# Side-chain edits in a nanobody designed against DrrA

Target, the response regulator DrrA from Bacteroidota (possibly a single domain of it): MKKKVLLCDNDPDIIEIVSLILSGKGFQVFISTNCEEVPQKIDKYDPDLIIMDLWIPEMGGEKATVLLKNTPKYQDIPVIILSANNEIENISKRSGADGFIAKPFEIKELVDKINSYINGGAK

Starting nanobody (VHH): EVQLVESGGGLVQPGRSLTLSCAASGSISDDYLMGWYRQAPGKQRELVAAIFDENTYYADSVKGRFTISRDNAKNSIYLQMNSLRPEDTALYYCARIERVGSGGNYWGQGTQVTVSS

Co-folded model of the target and the binder:
Amino acid sequence: MKKKVLLCDNDPDIIEIVSLILSGKGFQVFISTNCEEVPQKIDKYDPDLIIMDLWIPEMGGEKATVLLKNTPKYQDIPVIILSANNEIENISKRSGADGFIAKPFEIKELVDKINSYINGGAK
Amino acid sequence: EVQLVESGGGLVQPGRSLTLSCAASGSISDDYLMGWYRQAPGKQRELVAAIFDENTYYADSVKGRFTISRDNAKNSIYLQMNSLRPEDTALYYCARIERVGSGGNYWGQGTQVTVSS
Repeated sequence: MKKKVLLCDNDPDIIEIVSLILSGKGFQVFISTNCEEVPQKIDKYDPDLIIMDLWIPEMGGEKATVLLKNTPKYQDIPVIILSANNEIENISKRSGADGFIAKPFEIKELVDKINSYINGGAK
Repeated sequence: EVQLVESGGGLVQPGRSLTLSCAASGSISDDYLMGWYRQAPGKQRELVAAIFDENTYYADSVKGRFTISRDNAKNSIYLQMNSLRPEDTALYYCARIERVGSGGNYWGQGTQVTVSS
């Protein structure tokens, strides 16, 4: 019923604010604070989309995204990279991410990007 | 654009209550993320509470003691502060938060809250 978003970030302020925004827009939000948990959380919650921070422990979001996109079970779940890194576009391409959002970001930018993958079907 | 004006600050004894108000010249309807930040001398500004639609967030240091609310008819938000502690002493700012990761884009001038015996 509600679309499910897995947010992978360890910054408490980002976690709380993004959860507040997405819950207010009708999403159900689940949190992972490290890369090790991500496959377990995917298996448990079956998210419709993953938001992946680059600076989460241990391997980091880039390598985590590569792993997900090379695992048949997970590879079709949309992944949006979220980072302040000025190389975010290049990192997103080489990791196989479906898109990216640069920090700082506008609330509308976040919601529109998510909806484009959940409601419109990523091509 | 929006102008935000905070009021309600003051000097109070520990354990007492204050209500901060923030009146806006532009819209702060349910579609806007509004927040209260505070900055103690020599400290970084921190988010204390936020409201988006009916959903609220509180920093751990104030959870259970502070309540943020919105009155769309008065185009205002409020921060009810109960059981005040000396550690709550700070300049409190109302914000309409436009971008995540950089704090609010529209700020008021702030209202001083001092909790001291």

The site on the target had two parts. A helical stretch presented the hydrophobic residues Ile14, Ile17, Val18, Leu20 and Ile21, along with Glu16, Ser23, Gly24 and Lys25. Beside it lay a loop carrying Pro104, Phe105 and Glu106, followed by the helical Ile107. The starting nanobody met this surface with all three complementarity-determining regions (CDRs) and its framework residue Leu47.

All structures and outcomes were a model's in silico predictions, not measurements. Residues are numbered sequentially along each chain, without an antibody scheme. Each trial made one edit to the running best, initially the starting nanobody.

## Glu98Val

Valine replaced the binder's Glu98, a CDR3 residue that only grazed target Phe105, Glu106 and Ile107. Judged against the running best, the variant's predicted hold on the target was neither firmer nor looser. Valine remained just as peripheral, suggesting that the negative charge had contributed little, and the edit was not kept.

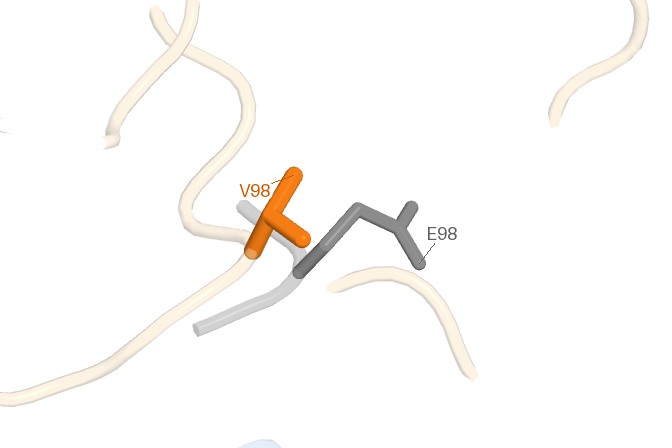
Glu98Val, with the old side chain gray and the new one orange; target residues, otherwise blue, are too distant to be drawn. Each close-up shows one of several predicted models, with close polar atoms joined by dashes; the discussion ignores those that don't recur across predictions.

## Val100Met

In CDR3, Val100 rested against target Ile17 and Phe105 and shared a backbone hydrogen bond with the latter. Changing it to methionine appeared inconsequential for predicted binding. Methionine preserved these contacts and reached target Ile14, while binder Glu98 gained a backbone hydrogen bond with target Ile107. Valine, which was retained, probably already supplied the packing that mattered.

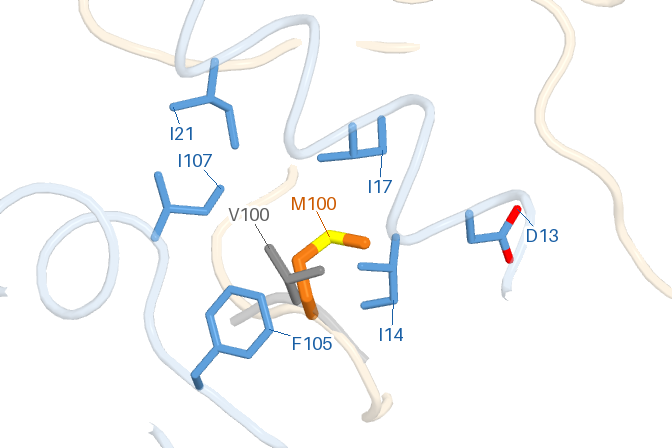
Val100Met among target Asp13, Ile14, Ile17, Ile21, Phe105 and Ile107.

## Glu98Arg

This edit reversed the charge of binder Glu98, at the fringe of target Phe105, Glu106 and Ile107. If tested, the variant would be expected to come out level with the running best. Arginine formed a salt bridge with target Glu106, and binder Asn55 and Tyr57 settled against target Gly24 and Leu20, respectively. An ion pair at the rim may barely repay the cost of displacing water, and the edit was set aside.

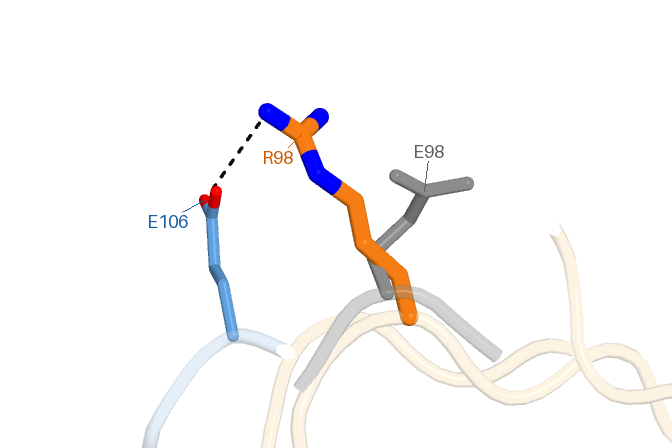
Glu98Arg beside target Glu106.

## Glu98Thr

Binder Glu98, with its marginal contact to the target loop, was next changed to threonine. The modelled hold was no firmer or looser than that of the running best. Thr98 made a backbone hydrogen bond with target Ile107, an interaction that needs no particular side chain. The position seemed tolerant, and glutamate stayed.

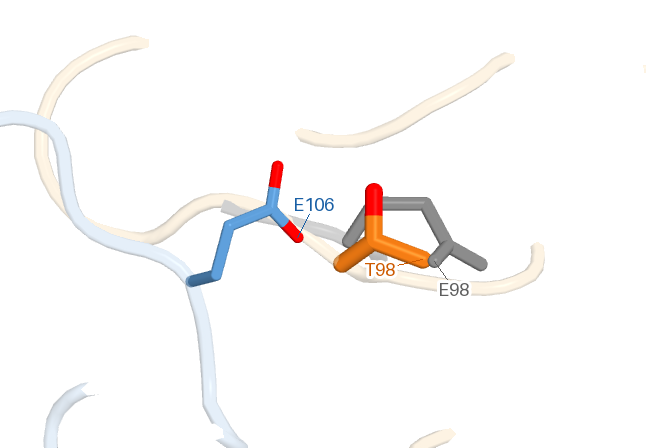
Glu98Thr beside target Glu106.

## Tyr57Ile

Isoleucine replaced Tyr57 of CDR2, which lay against target Glu16. The edit appeared detrimental to predicted binding and was dropped. The variant could not be placed reliably on the target, so its contacts were unknown. A shorter, branched side chain may have lacked the reach and flat surface of the ring.

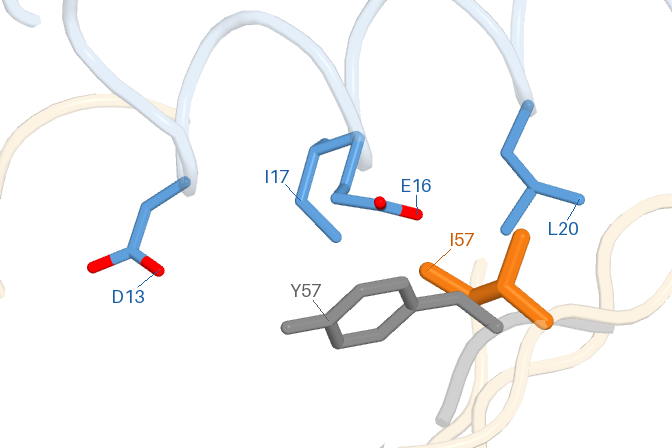
Tyr57Ile with target Asp13, Glu16, Ile17 and Leu20.

## Leu33Val

Leu33 of CDR1, seated on the hydrophobic patch of target Ile17, Leu20, Ile21 and Ile107, was shortened to valine. In a test, the variant would be expected to finish far ahead of the running best. Valine touched less of the patch, keeping only Ile21 and Ile107, so added contact at this position could not explain the gain. Leucine may have crowded the interface, whereas valine let its neighbours settle. The Leu33Val variant became the running best.

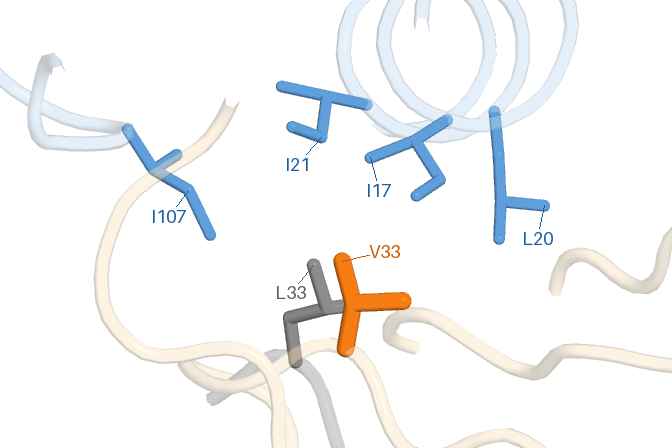
Leu33Val facing target Ile17, Leu20, Ile21 and Ile107.

## Arg99Phe

In the new running best, Arg99 of CDR3 lay along target Pro104, Phe105 and Glu106, with a hydrogen bond to the Pro104 backbone and a salt bridge to Glu106. With phenylalanine in its place, the predicted hold was far looser. The ring covered the same residues but made neither polar interaction, which suggested that packing alone was insufficient here.

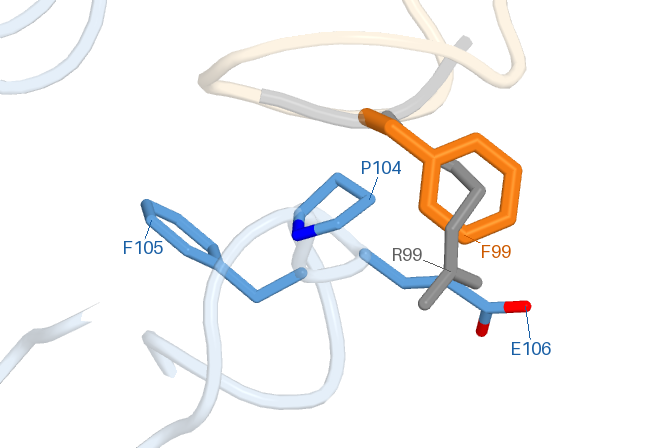
Arg99Phe alongside target Pro104, Phe105 and Glu106.

## Arg99Tyr

Tyrosine was then substituted for binder Arg99, the partner of the target's Pro104 backbone and Glu106 carboxylate. The edit appeared harmful to computed binding. Tyrosine contacted target Phe105 and Glu106 and hydrogen-bonded to the latter. That bond might explain why it cost less than phenylalanine, although a neutral hydroxyl cannot supply an ion pair.

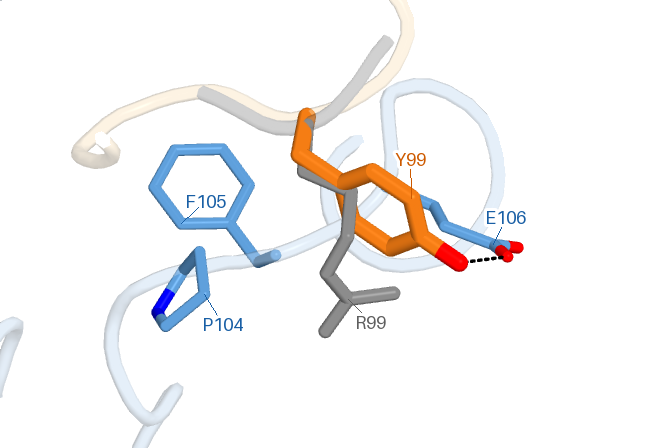
Arg99Tyr alongside target Pro104, Phe105 and Glu106.

## Arg99Ile

Binder Arg99, spanning target Pro104 to Glu106, was exchanged for isoleucine. If tested, this variant would be expected to fall behind the running best. Isoleucine reached only target Pro104, and binder Ser102 lost its contact with that proline, although binder Asn55 gained one with target Gly24. A short, nonpolar side chain probably could not secure the loop, and arginine stayed.

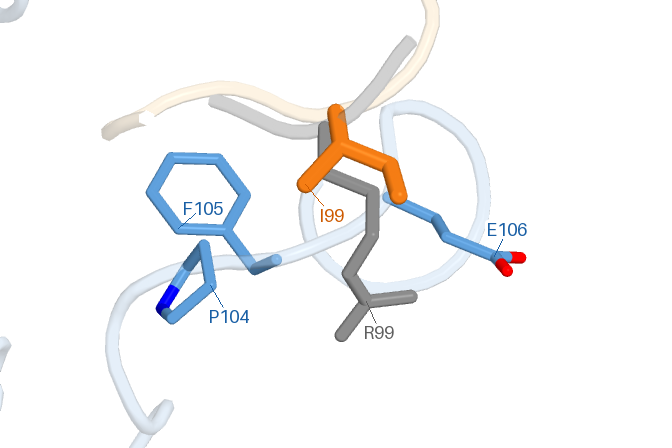
Arg99Ile alongside target Pro104, Phe105 and Glu106.

## Val33Tyr

Tyrosine replaced binder Val33, which sat against target Ile21 and Ile107. Relative to the running best, the modelled hold was far looser, and no dependable bound arrangement emerged. Although there were no contacts to interpret, the result fitted a tight space that suited valine better than either leucine or tyrosine.

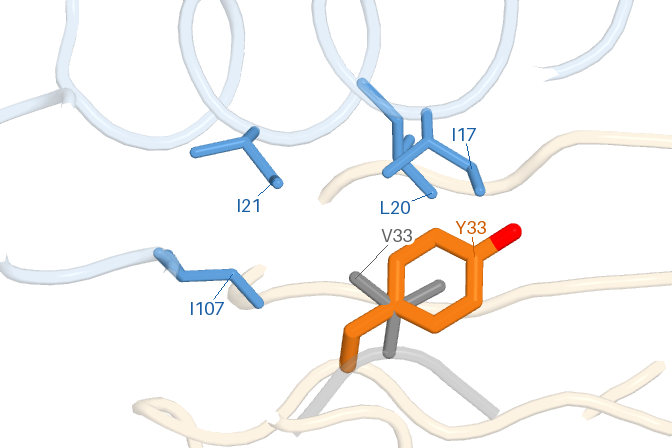
Val33Tyr facing target Ile17, Leu20, Ile21 and Ile107.

## Phe52Val

Phe52 of CDR2 covered target Leu20, Ile21, Gly24 and Lys25. Reducing it to valine appeared severely detrimental to predicted binding. The variant's placement was too uncertain to assign contacts. Glycine leaves a shallow hollow on a helix, and the ring, which was retained, plausibly filled a space near Gly24 that valine could not.

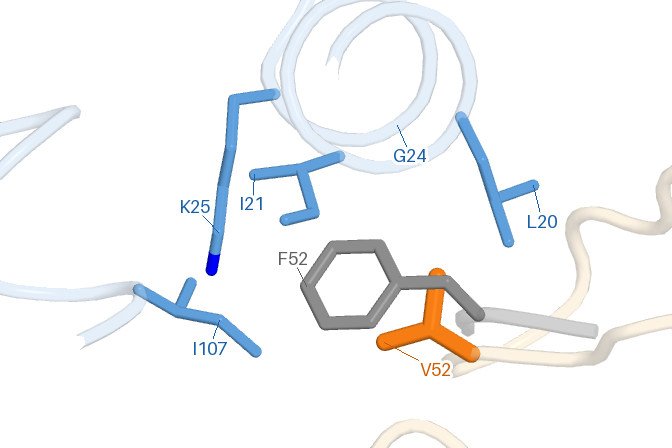
Phe52Val with target Leu20, Ile21, Gly24, Lys25 and Ile107.

## Arg99Asn

Asparagine, polar but neutral, replaced binder Arg99 with its bonds to target Pro104 and Glu106. The variant would be expected to trail the running best in a test. Asparagine touched only target Phe105. Since every replacement here fared worse, arginine's combination of length and positive charge seemed important, and it was kept.

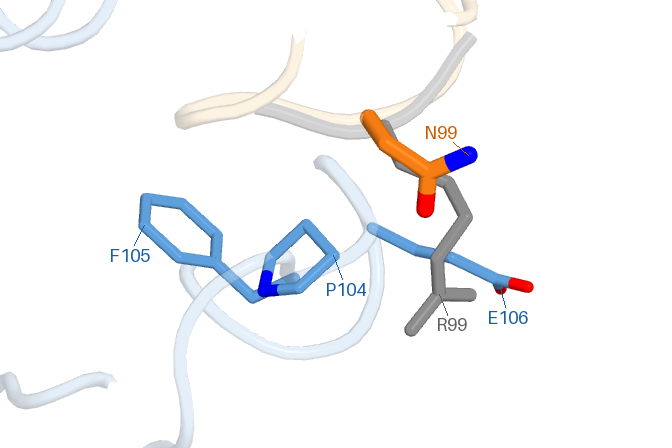
Arg99Asn alongside target Pro104, Phe105 and Glu106.

## Ile51Leu

Ile51 of CDR2, which only brushed target Leu20, was changed to its isomer leucine. Against the running best, the predicted hold neither tightened nor loosened. Leucine was equally marginal, and binder Arg99 lost its packing against target Phe105 at no evident cost. Either isomer probably served the same structural role, and isoleucine stayed.

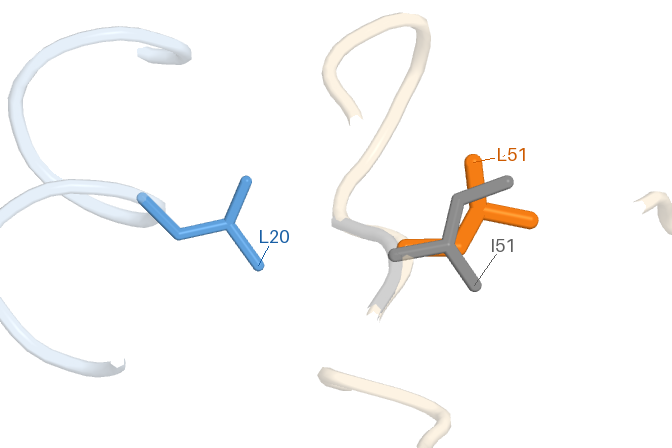
Ile51Leu near target Leu20.

## Ala50Ser

This edit added a hydroxyl to Ala50 of CDR2, another residue in slight contact with target Leu20. It appeared strongly detrimental to modelled binding and was discarded. Serine made the same slight contact, so the contacts did not explain the loss. One possibility was that the hydroxyl sat in nonpolar surroundings without a hydrogen-bond partner.

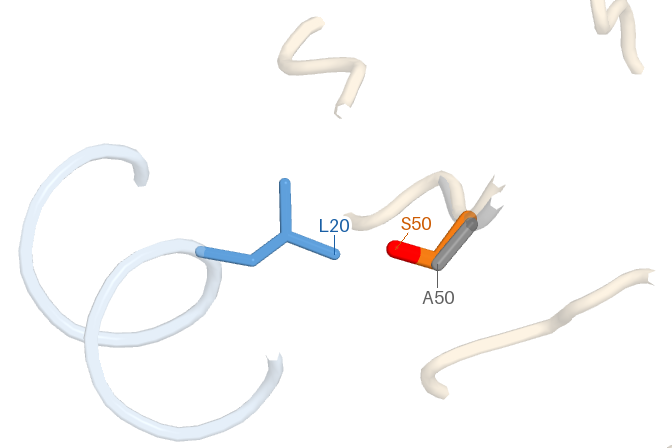
Ala50Ser near target Leu20.

## Asn55Arg

Arginine replaced Asn55 of CDR2, which skimmed target Leu20, Ser23 and Gly24. If tested, the variant would be expected to come out behind the running best. Arginine lay against target Ser23 and Gly24 and hydrogen-bonded to the Ser23 backbone, but it also approached target Lys2. Repulsion between the positive charges may have outweighed the new contacts, and the edit was dropped.

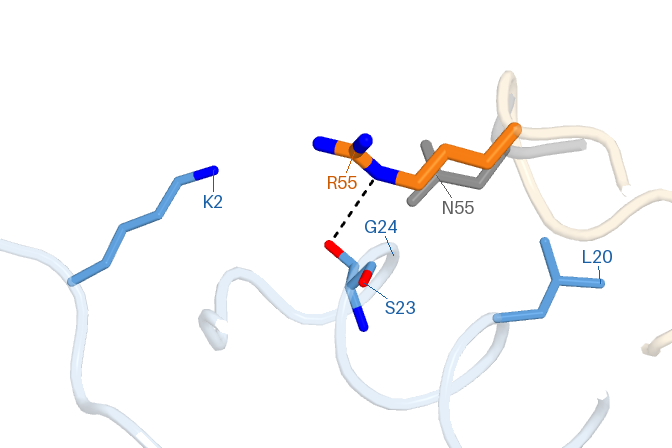
Asn55Arg with target Lys2, Leu20, Ser23 and Gly24.

## Asn55Ala

Binder Asn55, loosely adjoining target Leu20, Ser23 and Gly24, was next trimmed to alanine. Judged against the running best, the predicted hold was firmer. Alanine nestled against target Ser23, binder Val33 gained contact with target Leu20, and binder Tyr57 formed a hydrogen bond to target Glu16. A small, uncharged residue probably let the nanobody sit more snugly on the helix. Leu33Val/Asn55Ala became the running best.

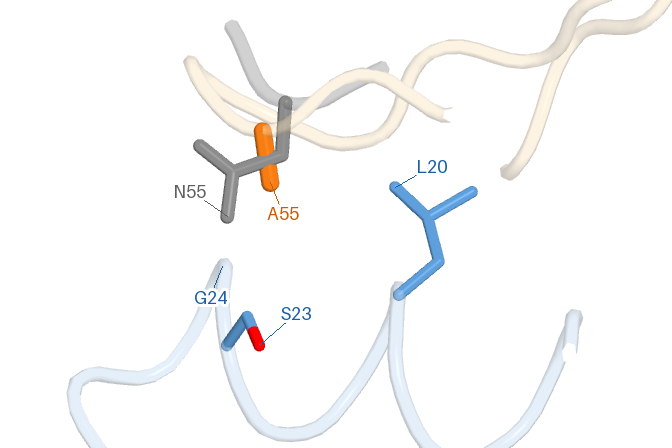
Asn55Ala with target Leu20, Ser23 and Gly24.

## Gly104Pro

The binder's Gly104, in CDR3, had no persistent contact with the target. Changing it to proline appeared beneficial to predicted binding. The proline made no lasting contact either, but binder Val33 now reached target Ile17. The effect was presumably indirect: proline restricts the backbone and may have steadied CDR3 in a suitable shape. The edit was carried forward.

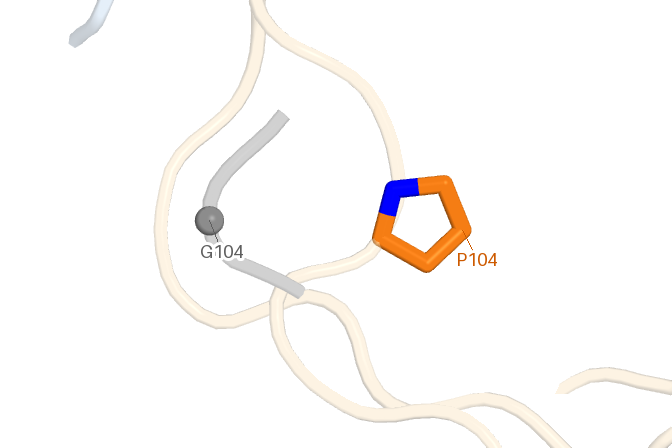
Gly104Pro, with the old binder laid onto the new pose and no target residue near enough to be drawn.

## Thr56Val

Thr56 of CDR2, in glancing contact with target Leu20, was replaced by the similarly shaped valine. A test would be expected to place this variant level with the running best. The contact remained faint, suggesting that the hydroxyl mattered little to the interface, and the edit was not adopted.

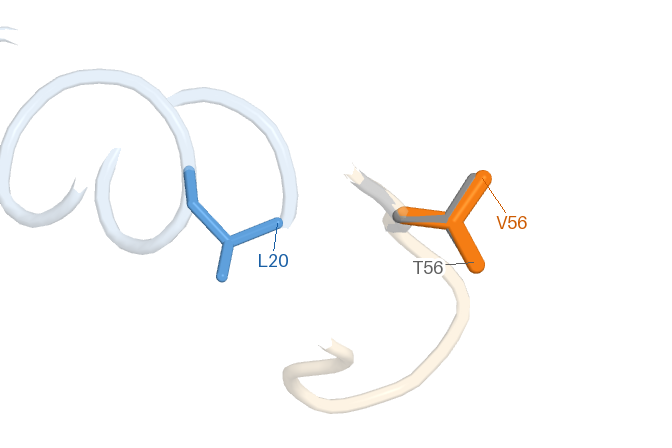
Thr56Val near target Leu20.

## Phe52Val in the Leu33Val/Asn55Ala/Gly104Pro background

Valine again replaced binder Phe52, which now lay against target Leu20, Ile21, Lys25 and Ile107. The computed hold was far looser than that of the running best. Valine kept only Leu20 and Ile21, and binder Val33 lost its contact with target Leu20. Binder Asp53 gained a salt bridge to target Lys25 and binder Tyr57 reached target Leu20, but these apparently could not replace the ring's broad coverage. Phenylalanine was retained.

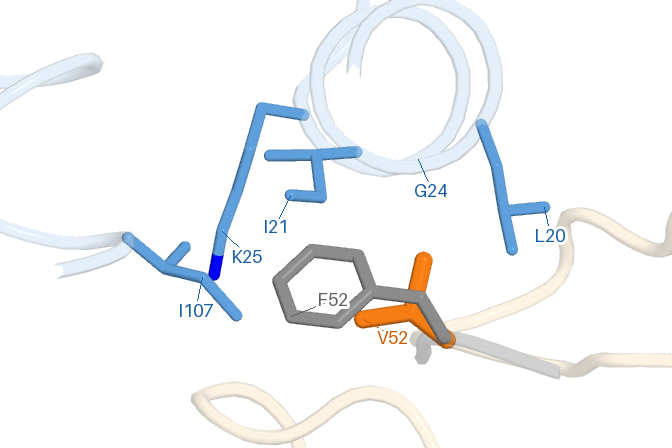
Phe52Val in this background, with target Leu20, Ile21, Gly24, Lys25 and Ile107.

## Leu33Val/Asn55Ala/Gly104Pro

The best design overall carried Leu33Val/Asn55Ala/Gly104Pro. It was predicted to bind far better than the starting nanobody, and its interface was modelled with confidence.

Final sequence: EVQLVESGGGLVQPGRSLTLSCAASGSISDDYVMGWYRQAPGKQRELVAAIFDEATYYADSVKGRFTISRDNAKNSIYLQMNSLRPEDTALYYCARIERVGSGPNYWGQGTQVTVSS

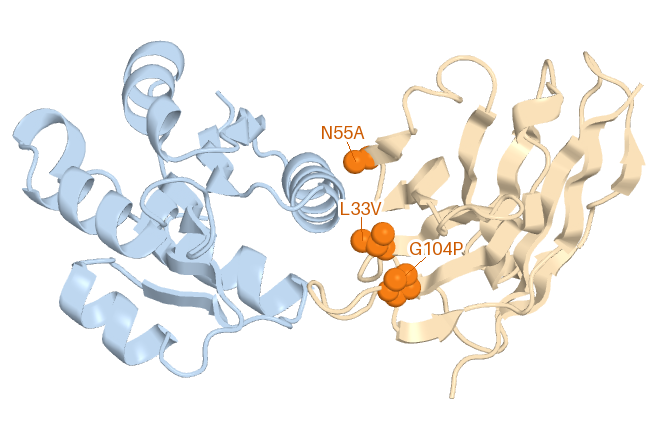
The final complex, with the target pale blue, the binder pale orange and the side chains that differ from the start as orange spheres.

The predictions favored a closely fitted hydrophobic centre. Binder Val33 sat on target Ile17, Leu20 and Ile21, while binder Phe52 spread across target Leu20, Ile21, Lys25 and Ile107. Binder Ile97 and Val100 also met target Ile17, and Val100 held target Phe105 through packing and a backbone hydrogen bond. At the edges, binder Leu47 and Tyr57 met target Glu16, binder Ala55 met target Ser23, and binder Arg99 lay along the target loop. The arginine's polar bonds in earlier models were not evident in the final one, so its advantage was clearer than the reason for it.

Among the side chains tried, the predictions preferred a small hydrophobic residue at binder position 33, aromatic rings at 52 and 57, alanine at 50 and 55, arginine at 99 and proline at 104. They tolerated varied chemistry at 98 and conservative edits at 51, 56 and 100, where added contacts, when they arose, brought no gain. They disfavored bulk at 33, a hydroxyl at 50, a long cationic side chain at 55, and the loss of either aromatic ring or of the arginine facing the target loop.